# Fitting a minibinder to a bacterial ester cyclase

How do you cover a surface that is oily in some places and charged in others? This site on a bacterial ester cyclase mixes phenylalanines and small nonpolar side chains with acids, bases and backbone groups that give up water when buried. The binder facing it has 76 residues and two helices.

Target sequence: MLHAFYRDYIDCLNRQDWDQLGRYVAGDVRHNGRLLGLSGYRSMLVKDFEDIPDLLFKIDRLACEPPLIAARLKFDCSPKGSFLGLAINGRRISFAENVFYEVTNGKIADVFSVIDKTAIEDQIGK

Starting binder: HDLAKSKQSEEELKQHIAQISSVLSLVQKKYAAAKKSKKSSKENKDELKALIALIKKQLAHDKEVLRAKEEARKAQ

Backbone model:
């Protein structure tokens, strides 16, 4: 149940189907403790795809334990400028994100995301 | 090497470590609650445990990198 829901959510992101985002994400969604709301969450994702034109969310691992979804996402992409305060400037990087979600009333209401920033830093050098 | 740039890099890594630690603490609490549930499958518990272990490994590595940066800066 949550596995199919999450795969559909990721597919929505990869299609950049922002009009449909509200089917998966709660109006009062929080991200790493901050109240973004659906509008703020959408804006964050829109900016991510603007900054990283070849962004693709790939599920590496997925565990669903209601009300929790835990995923490891893999990325292989070329941010145009800065990413996470690091000057990438079009270089190709590979990294992982470990992300946990809490689902409330059938929608993602809380997101706890960890990106392996040190791995990115190592790839672009000192 | 620019000492101001090195110190900025250390501060950014400290903030990142603090963020990871906070997320890990919260996720571990939620996992403990989920582990006590009769509805939990062994597969789901094992995968969640594996994902928590990956965060722990990342945190340990990042702390080691911070220690190395601090030593390099101070070893003048």
């Amino acid at each position: 149940m949550l596995h199919a829901f999450y795969r559909d959510y990721i597919d929505c992101l990869n299609r950049q189907d922002w009009d449909q985002l509200g089917r998966y994400v709660a109006g009062d969604v929080r991200h790493n403790g901050r109240l973004l709301g659906l509008s703020g969450y959408r804006s964050m994702l829109v900016k991510d795809f603007e900054d990283i034109p070849d962004l693709l969310f790939k599920i590496d691992r997925l565990a669903c334990e209601p009300p929790l979804i835990a995923a490891r996402l893999k990325f292989d992409c070329s941010p145009k400028g800065s990413f996470l305060g690091l000057a990438i400037n079009g270089r190709r990087i590979s990294f992982a994100e470990n992300v946990f979600y809490e689902v409330t009333n059938g929608k993602i209401a809380d997101v706890f995301s960890v990106i392996d920033k040190t791995a990115i830093e190592d790839q672009i050098g000192k | 090497h620019d000492l101001a740039k090195s110190k900025q890099s250390e501060e950014e890594l400290k903030q990142h470590i603090a963020q990871i630690s906070s997320v890990l603490s919260l996720v571990q609490k939620k996992y403990a609650a989920a582990k006590k549930s009769k509805k939990s499958s062994k597969e789901n518990k094992d995968e969640l445990k594996a994902l928590i272990a990956l965060i722990k490994k990342q945190l340990a590595h990042d702390k080691e990198v911070l220690r190395a940066k601090e030593e390099a800066r101070k070893a003048q």

All structures and binding effects here are computed, not measured. Each step edits the parent, meaning the best design so far.

## Step 1: Ile55Tyr

Ile55, in the binder's second helix, rests against target Asn98 and Phe100. Does Ile55Tyr make a weaker binder?

Yes, it is predicted to be weaker, so isoleucine stays. Tyrosine keeps both neighbours and hydrogen-bonds to the backbone of target Ala71, but the binder shifts and its His16 loses target Ile115 and Lys117. Accommodating the ring probably costs more than the new bond returns.

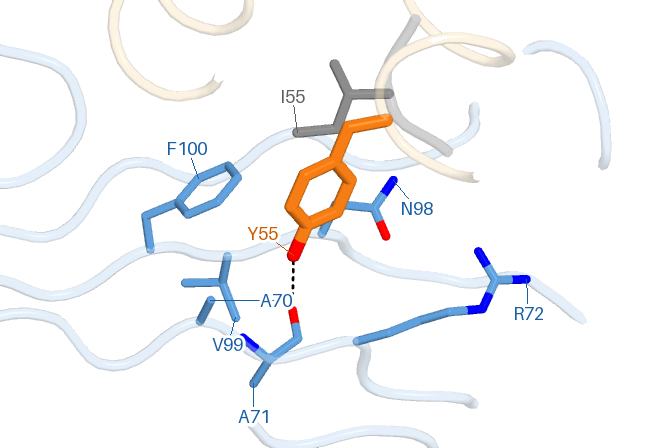
Ile55Tyr near target Ala71, Asn98 and Phe100, with the old side chain gray, the new one orange and target residues blue. These views use one predicted model apiece and draw its polar contacts as dashes; a bond that most other predictions lack is treated as absent in the text.

## Step 2: Leu13Val

Leu13, in the binder's first helix, only grazes target Thr118. How does predicted affinity change with Leu13Val?

It falls sharply, and the variant cannot be placed reliably on the target. So slight a contact does not explain this, though valine's branching near the backbone may unsettle the helix. Leucine stays.

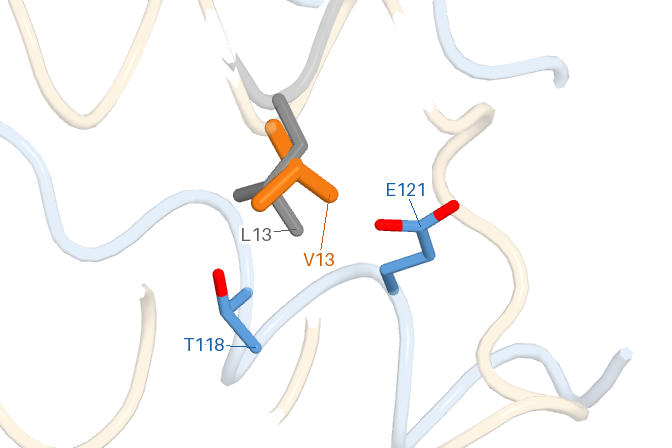
Leu13Val overlaid on the parent's pose, near target Thr118 and Glu121.

## Step 3: Leu54Asp

Binder Leu54, in the second helix, lies against target Arg72. If you need a binder at least as good as the parent, does Leu54Asp clear that bar?

Yes, it roughly matches the parent in predicted affinity, without replacing it. Aspartate forms salt bridges with target Arg61 and Arg72. The cost of stripping water from these charges, along with packing lost elsewhere, may cancel the benefit.

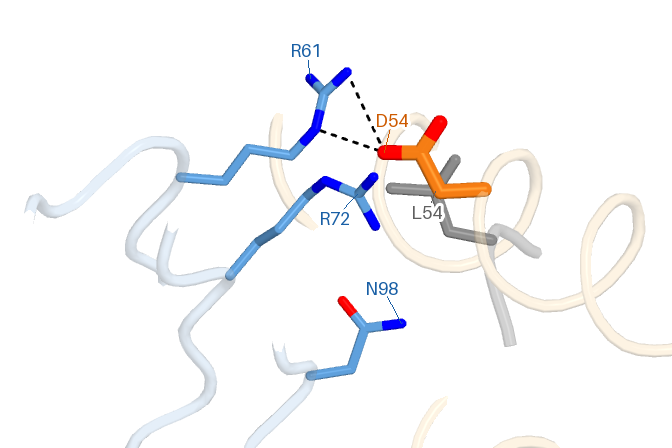
Leu54Asp beside target Arg61, Arg72 and Asn98.

## Step 4: Leu26Met

On the first helix, binder Leu26 meets target Phe112. Could Leu26Met cost the binder some of its grip?

No, the predicted grip tightens greatly, and this variant becomes the parent. Methionine still meets Phe112, while binder Ala34 gains target Leu68 and binder Leu48 gains target Ala63 and Ala70. A flexible, unbranched side chain may let both helices settle better against the target's strands.

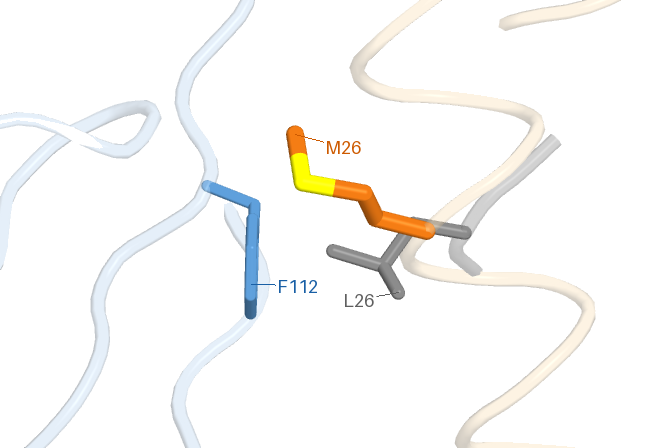
Leu26Met beside target Phe112.

## Step 5: Lys5Arg and Asp62Glu

Binder loop residue Lys5 shares a backbone hydrogen bond with target Ala87. Asp62, in the binder's second helix, hydrogen-bonds to target Thr118 but sits near the like charge of target Asp116. What do Lys5Arg and Asp62Glu together do to the strength of the complex?

They are predicted to weaken it, and neither is kept. Arg5 finds no lasting partner, and Glu62 merely brushes Thr118. The lost hydrogen bonds may matter, but the blame cannot be divided.

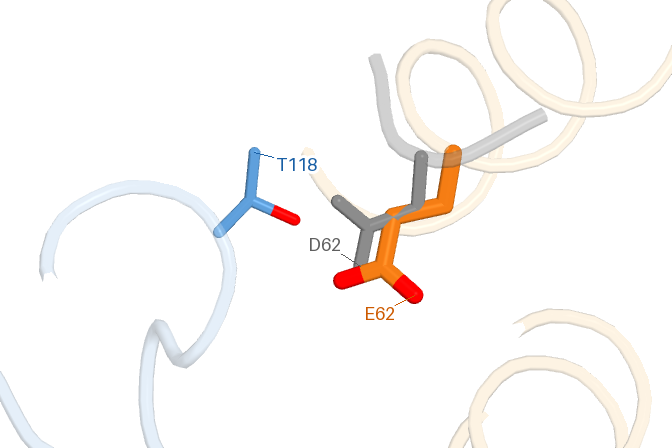
Asp62Glu near target Thr118.

## Step 6: His16Asn

Binder His16, in the first helix, leans on target Lys117. What is the impact of His16Asn on binding strength?

Predicted strength decreases steeply, so histidine stays. Asparagine holds no steady contact. Although the binder's opening loop gains hydrogen bonds to target Glu121, its first helix loses contacts with target Leu68, Glu102 and Phe112. The histidine ring may help seat that helix.

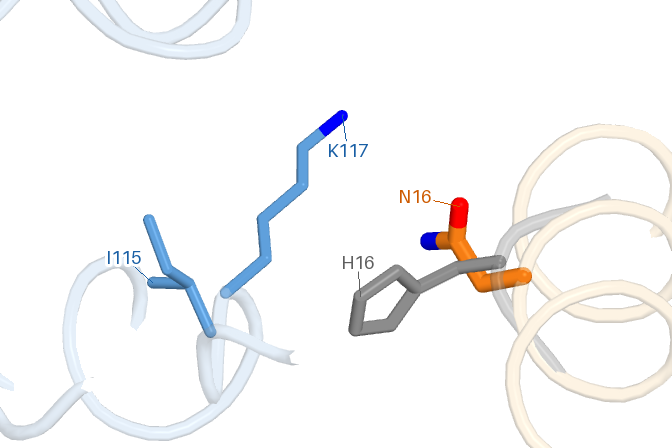
His16Asn near target Ile115 and Lys117.

## Step 7: Leu54Trp

Binder Leu54 still rests on target Arg72. Would Leu54Trp give a weaker binder?

Yes, a far weaker one by prediction, and the edit is dropped. Tryptophan touches both target Arg61 and Arg72, but binder Glu47 loses its salt bridge to Arg61 and the first helix loses some packing. Since aspartate is tolerated here, bulk is the likely problem.

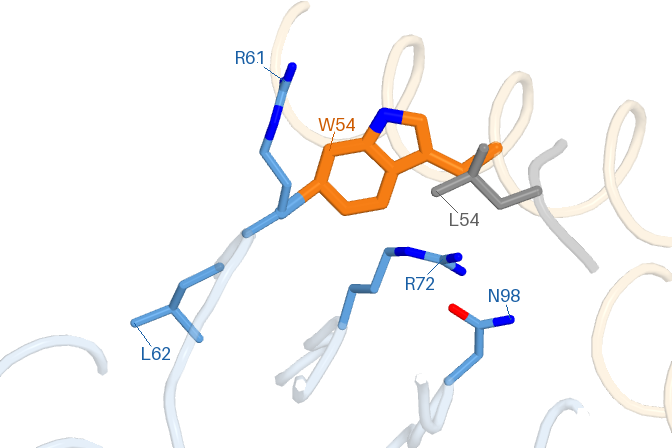
Leu54Trp among target Arg61, Leu62, Arg72 and Asn98.

## Step 8: Gln58Asn

From the second helix, binder Gln58 hydrogen-bonds to the backbone of target Ile115 and touches target Asp116. Which way does predicted affinity move with Gln58Asn?

It falls a long way, with no dependable pose, and the parent stands. Asparagine carries the same amide on a chain one carbon shorter, perhaps too short to reach that backbone as this parent sits.

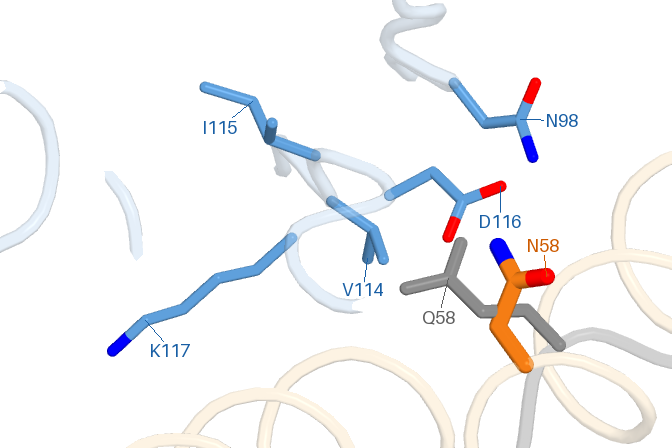
Gln58Asn near target Asn98, Ile115 and Asp116.

## Step 9: Glu47His and Lys69Arg

On the binder's second helix, Glu47 forms a salt bridge with target Arg61 and touches target Ala63, while Lys69 pairs with target Glu121. Does a variant with Glu47His and Lys69Arg at least equal the parent?

No, its predicted binding falls far short, and both edits are discarded. The pose is too uncertain to read contacts from. Removing the negative charge opposite Arg61 is a plausible cause, but neither edit is tested alone.

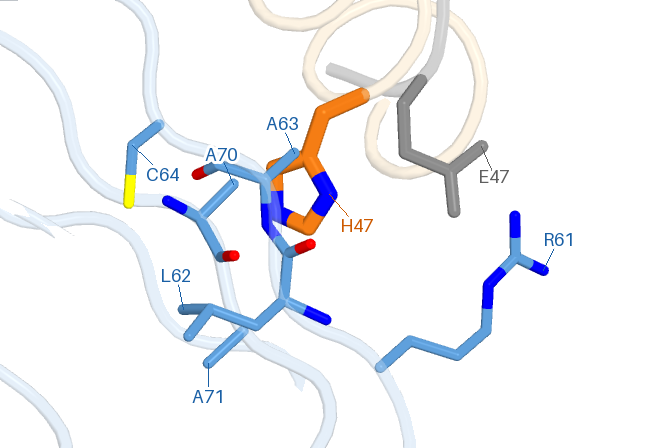
Glu47His overlaid on the parent's pose, near target Arg61, Leu62 and Ala63.

## Step 10: Ser6Glu

Ser6, in the binder's opening loop, touches target Ile124. Could Ser6Glu loosen the binder's hold?

No, the modelled hold stays about as before, and the parent is retained. Glutamate has no consistent target partner, which suggests that the serine's contact is dispensable.

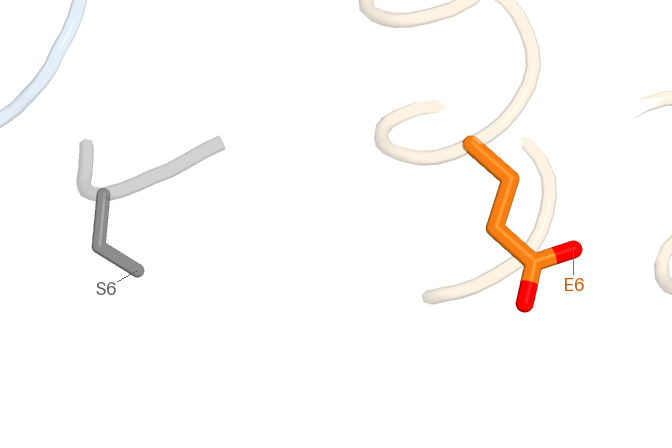
Ser6Glu with the parent overlaid on the new pose and no target residue close enough to draw.

## Step 11: Gln8Lys and Gln58Tyr

Binder loop residue Gln8 lies against target Lys117 and Glu121 and hydrogen-bonds to target Thr118 and Glu121. Binder Gln58 engages target Ile115 and Asp116. What do Gln8Lys and Gln58Tyr do to the complex?

They weaken it greatly in the prediction, leaving no trustworthy pose, and neither is kept. A positive charge beside Lys117, a bulky ring at position 58, or both could be responsible.

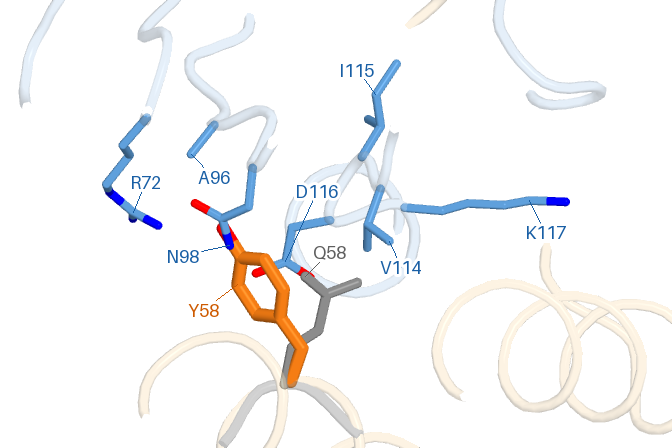
Gln58Tyr overlaid on the parent's pose, near target Asn98, Ile115 and Asp116.

## Step 12: Ser6Ile

Return to binder Ser6 and its contact with target Ile124. How does Ser6Ile affect binding strength?

Computed strength decreases, so serine stays. Isoleucine finds no stable contact and the binder shifts, its first helix gaining contacts with target Phe100 but losing others with target Glu102, Phe112 and Lys117. Glutamate gives up Ile124 harmlessly, so the local contacts do not explain this result.

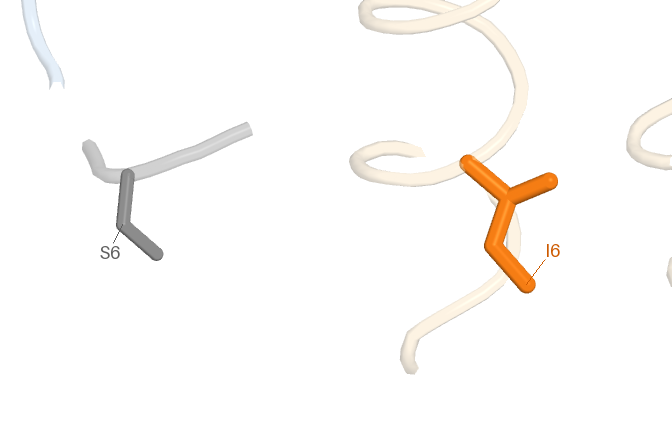
Ser6Ile with the parent overlaid on the new pose and no target residue within drawing range.

## Step 13: Gln8Phe and Gln58Thr

Binder Gln8 hydrogen-bonds to target Thr118 and Glu121, and binder Gln58 to the backbone of target Ile115. Do Gln8Phe and Gln58Thr together make a weaker binder?

Yes, it is predicted to be much weaker, and the parent stands. No reliable pose emerges. Removing both amides may leave this parent poorly anchored, though their separate effects cannot be read here.

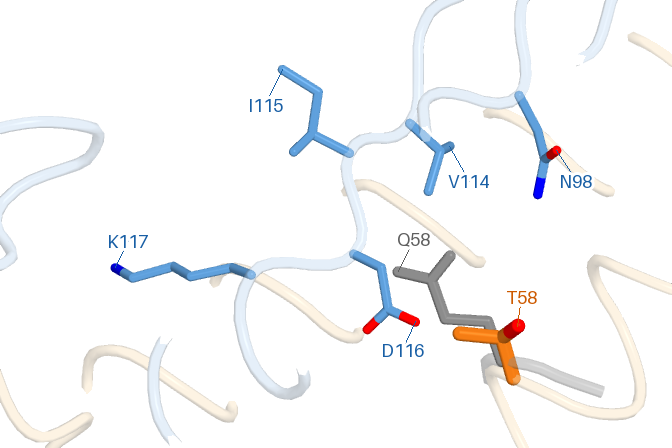
Gln58Thr overlaid on the parent's pose, near target Asn98, Ile115 and Asp116.

## Step 14: Ser37His

Ser37, in the loop between the binder's helices, just brushes target Glu65. What happens to predicted affinity with Ser37His?

It holds about steady, and the edit is not carried forward. Histidine makes no persistent contact, and binder Lys30 loses touch with target Leu68. This loop position probably contributes little.

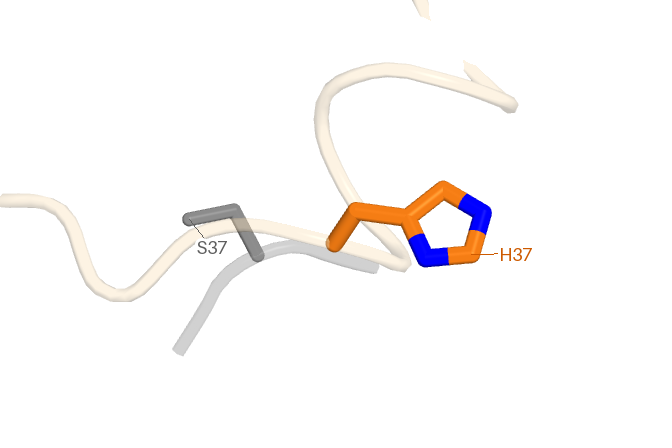
Ser37His with the parent overlaid on the new pose and no target residue near enough to show.

## Step 15: Glu47Gln and Ile55Leu

Binder Glu47 pairs with target Arg61 and touches target Ala63, while binder Ile55 meets target Asn98 and Phe100. Does a variant with Glu47Gln and Ile55Leu measure up to the parent?

No, it falls well short in predicted binding and is set aside. Gln47 touches target Arg61, Leu62 and Ala63 but trades the salt bridge for a hydrogen bond. Leu55 keeps only Phe100, and the pose shifts. Either the lost charge or the altered shape could be at fault.

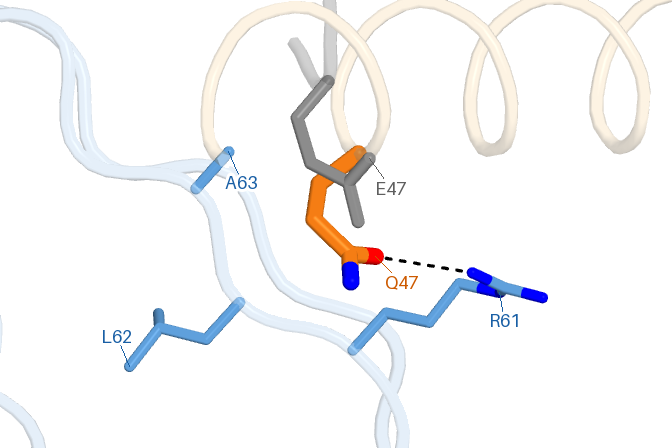
Glu47Gln beside target Arg61, Leu62 and Ala63.

## Step 16: Lys30Met

Binder Lys30, in the first helix, forms a salt bridge with target Glu102 and lies along target Leu68 and Phe112. Could Lys30Met cost some grip?

No, the predicted grip tightens, giving a new parent. The binder shifts, and methionine nestles among target Ala63, Cys64, Glu65, Leu68, Ile69, Ala70 and Phe100. Binder Met26 also reaches Phe100. Burying an uncharged chain in this largely nonpolar patch apparently outweighs the lost salt bridge.

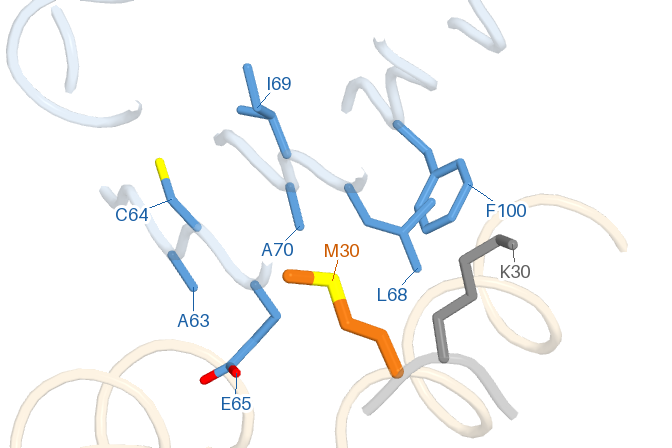
Lys30Met among target Ala63, Leu68, Ala70 and Phe100, with the parent overlaid on the new pose.

## Step 17: Gln8Phe and Asp62Ala

Binder Gln8 touches target Lys117 and hydrogen-bonds to target Thr118 and Glu121. Binder Asp62 also bonds to Thr118, close to target Asp116. What impact do Gln8Phe and Asp62Ala have on binding strength?

Predicted strength increases, and both edits pass into the parent. Phe8 spreads across target Leu86, Lys117, Thr118 and Glu121, while Ala62 only grazes Thr118. The ring's packing and relief of repulsion from Asp116 could each help, but neither edit can be credited alone.

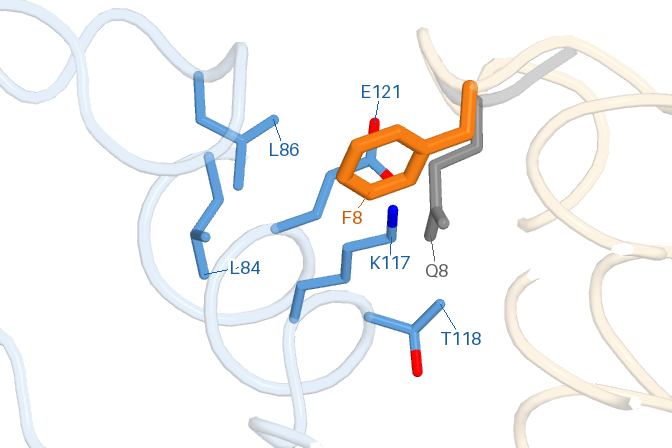
Gln8Phe among target Leu84, Leu86, Lys117, Thr118 and Glu121.

## Step 18: Gln58Thr

In this parent, binder Gln58 hydrogen-bonds to target Asn98 and touches target Asp116. Does Gln58Thr alone weaken the binder?

No, it is predicted to be about equivalent, and the parent stays. Threonine keeps the Asp116 contact without the hydrogen bond. Glutamine no longer bonds to the target's Ile115 backbone in this parent, which may be why it is replaceable here.

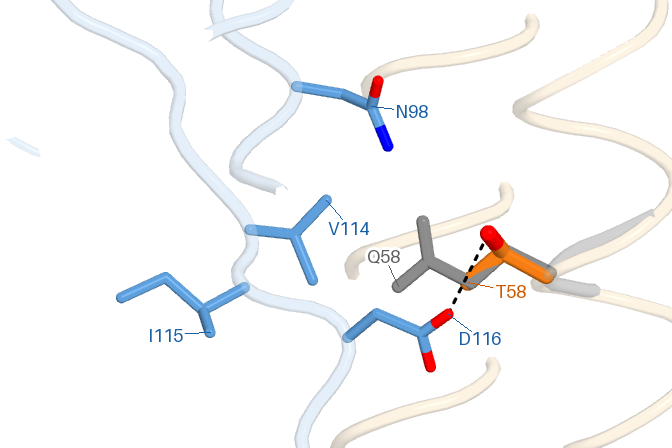
Gln58Thr near target Asn98, Val114, Ile115 and Asp116.

## What this target wants from a binder

The best design comes from step 17 and carries Gln8Phe, Leu26Met, Lys30Met and Asp62Ala. It is predicted to bind far better than the start, with a confidently modelled interface.

Its sequence: HDLAKSKFSEEELKQHIAQISSVLSMVQKMYAAAKKSKKSSKENKDELKALIALIKKQLAHAKEVLRAKEEARKAQ

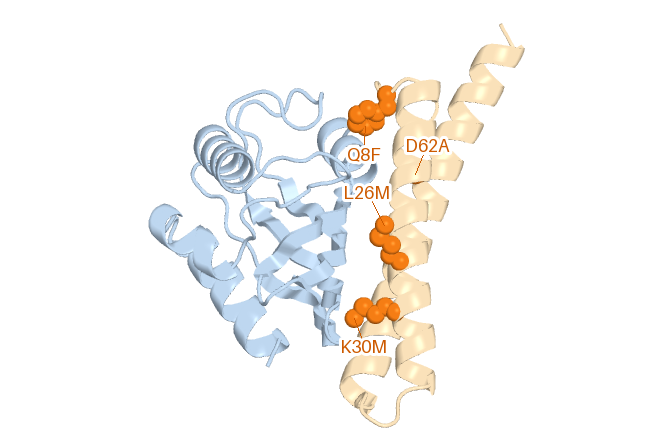
The whole final complex, with the target pale blue, the binder pale orange and the side chains that differ from the start as orange spheres.

The predictions favor flexible nonpolar side chains on the binder's first helix, with Met26 against target Phe100 and Phe112, and Met30 in the patch around target Leu68 and Ala70. They also favor keeping binder Leu13 and His16, and combining phenylalanine at binder position 8 with alanine at 62.

On the second helix, they favor Ile55 by target Asn98 and an acid at 47 opposite target Arg61, although Glu47 is only ever edited in pairs. Binder Gln58 appears important when it reaches the backbone of target Ile115, while threonine serves about as well in the final design.

The predictions discourage large rings at binder positions 54 and 55, and show no gain from the edits at loop positions 6 and 37. Judge each contact by how the whole binder sits, since predicted affinity here can fall despite a new hydrogen bond and rise despite a lost salt bridge.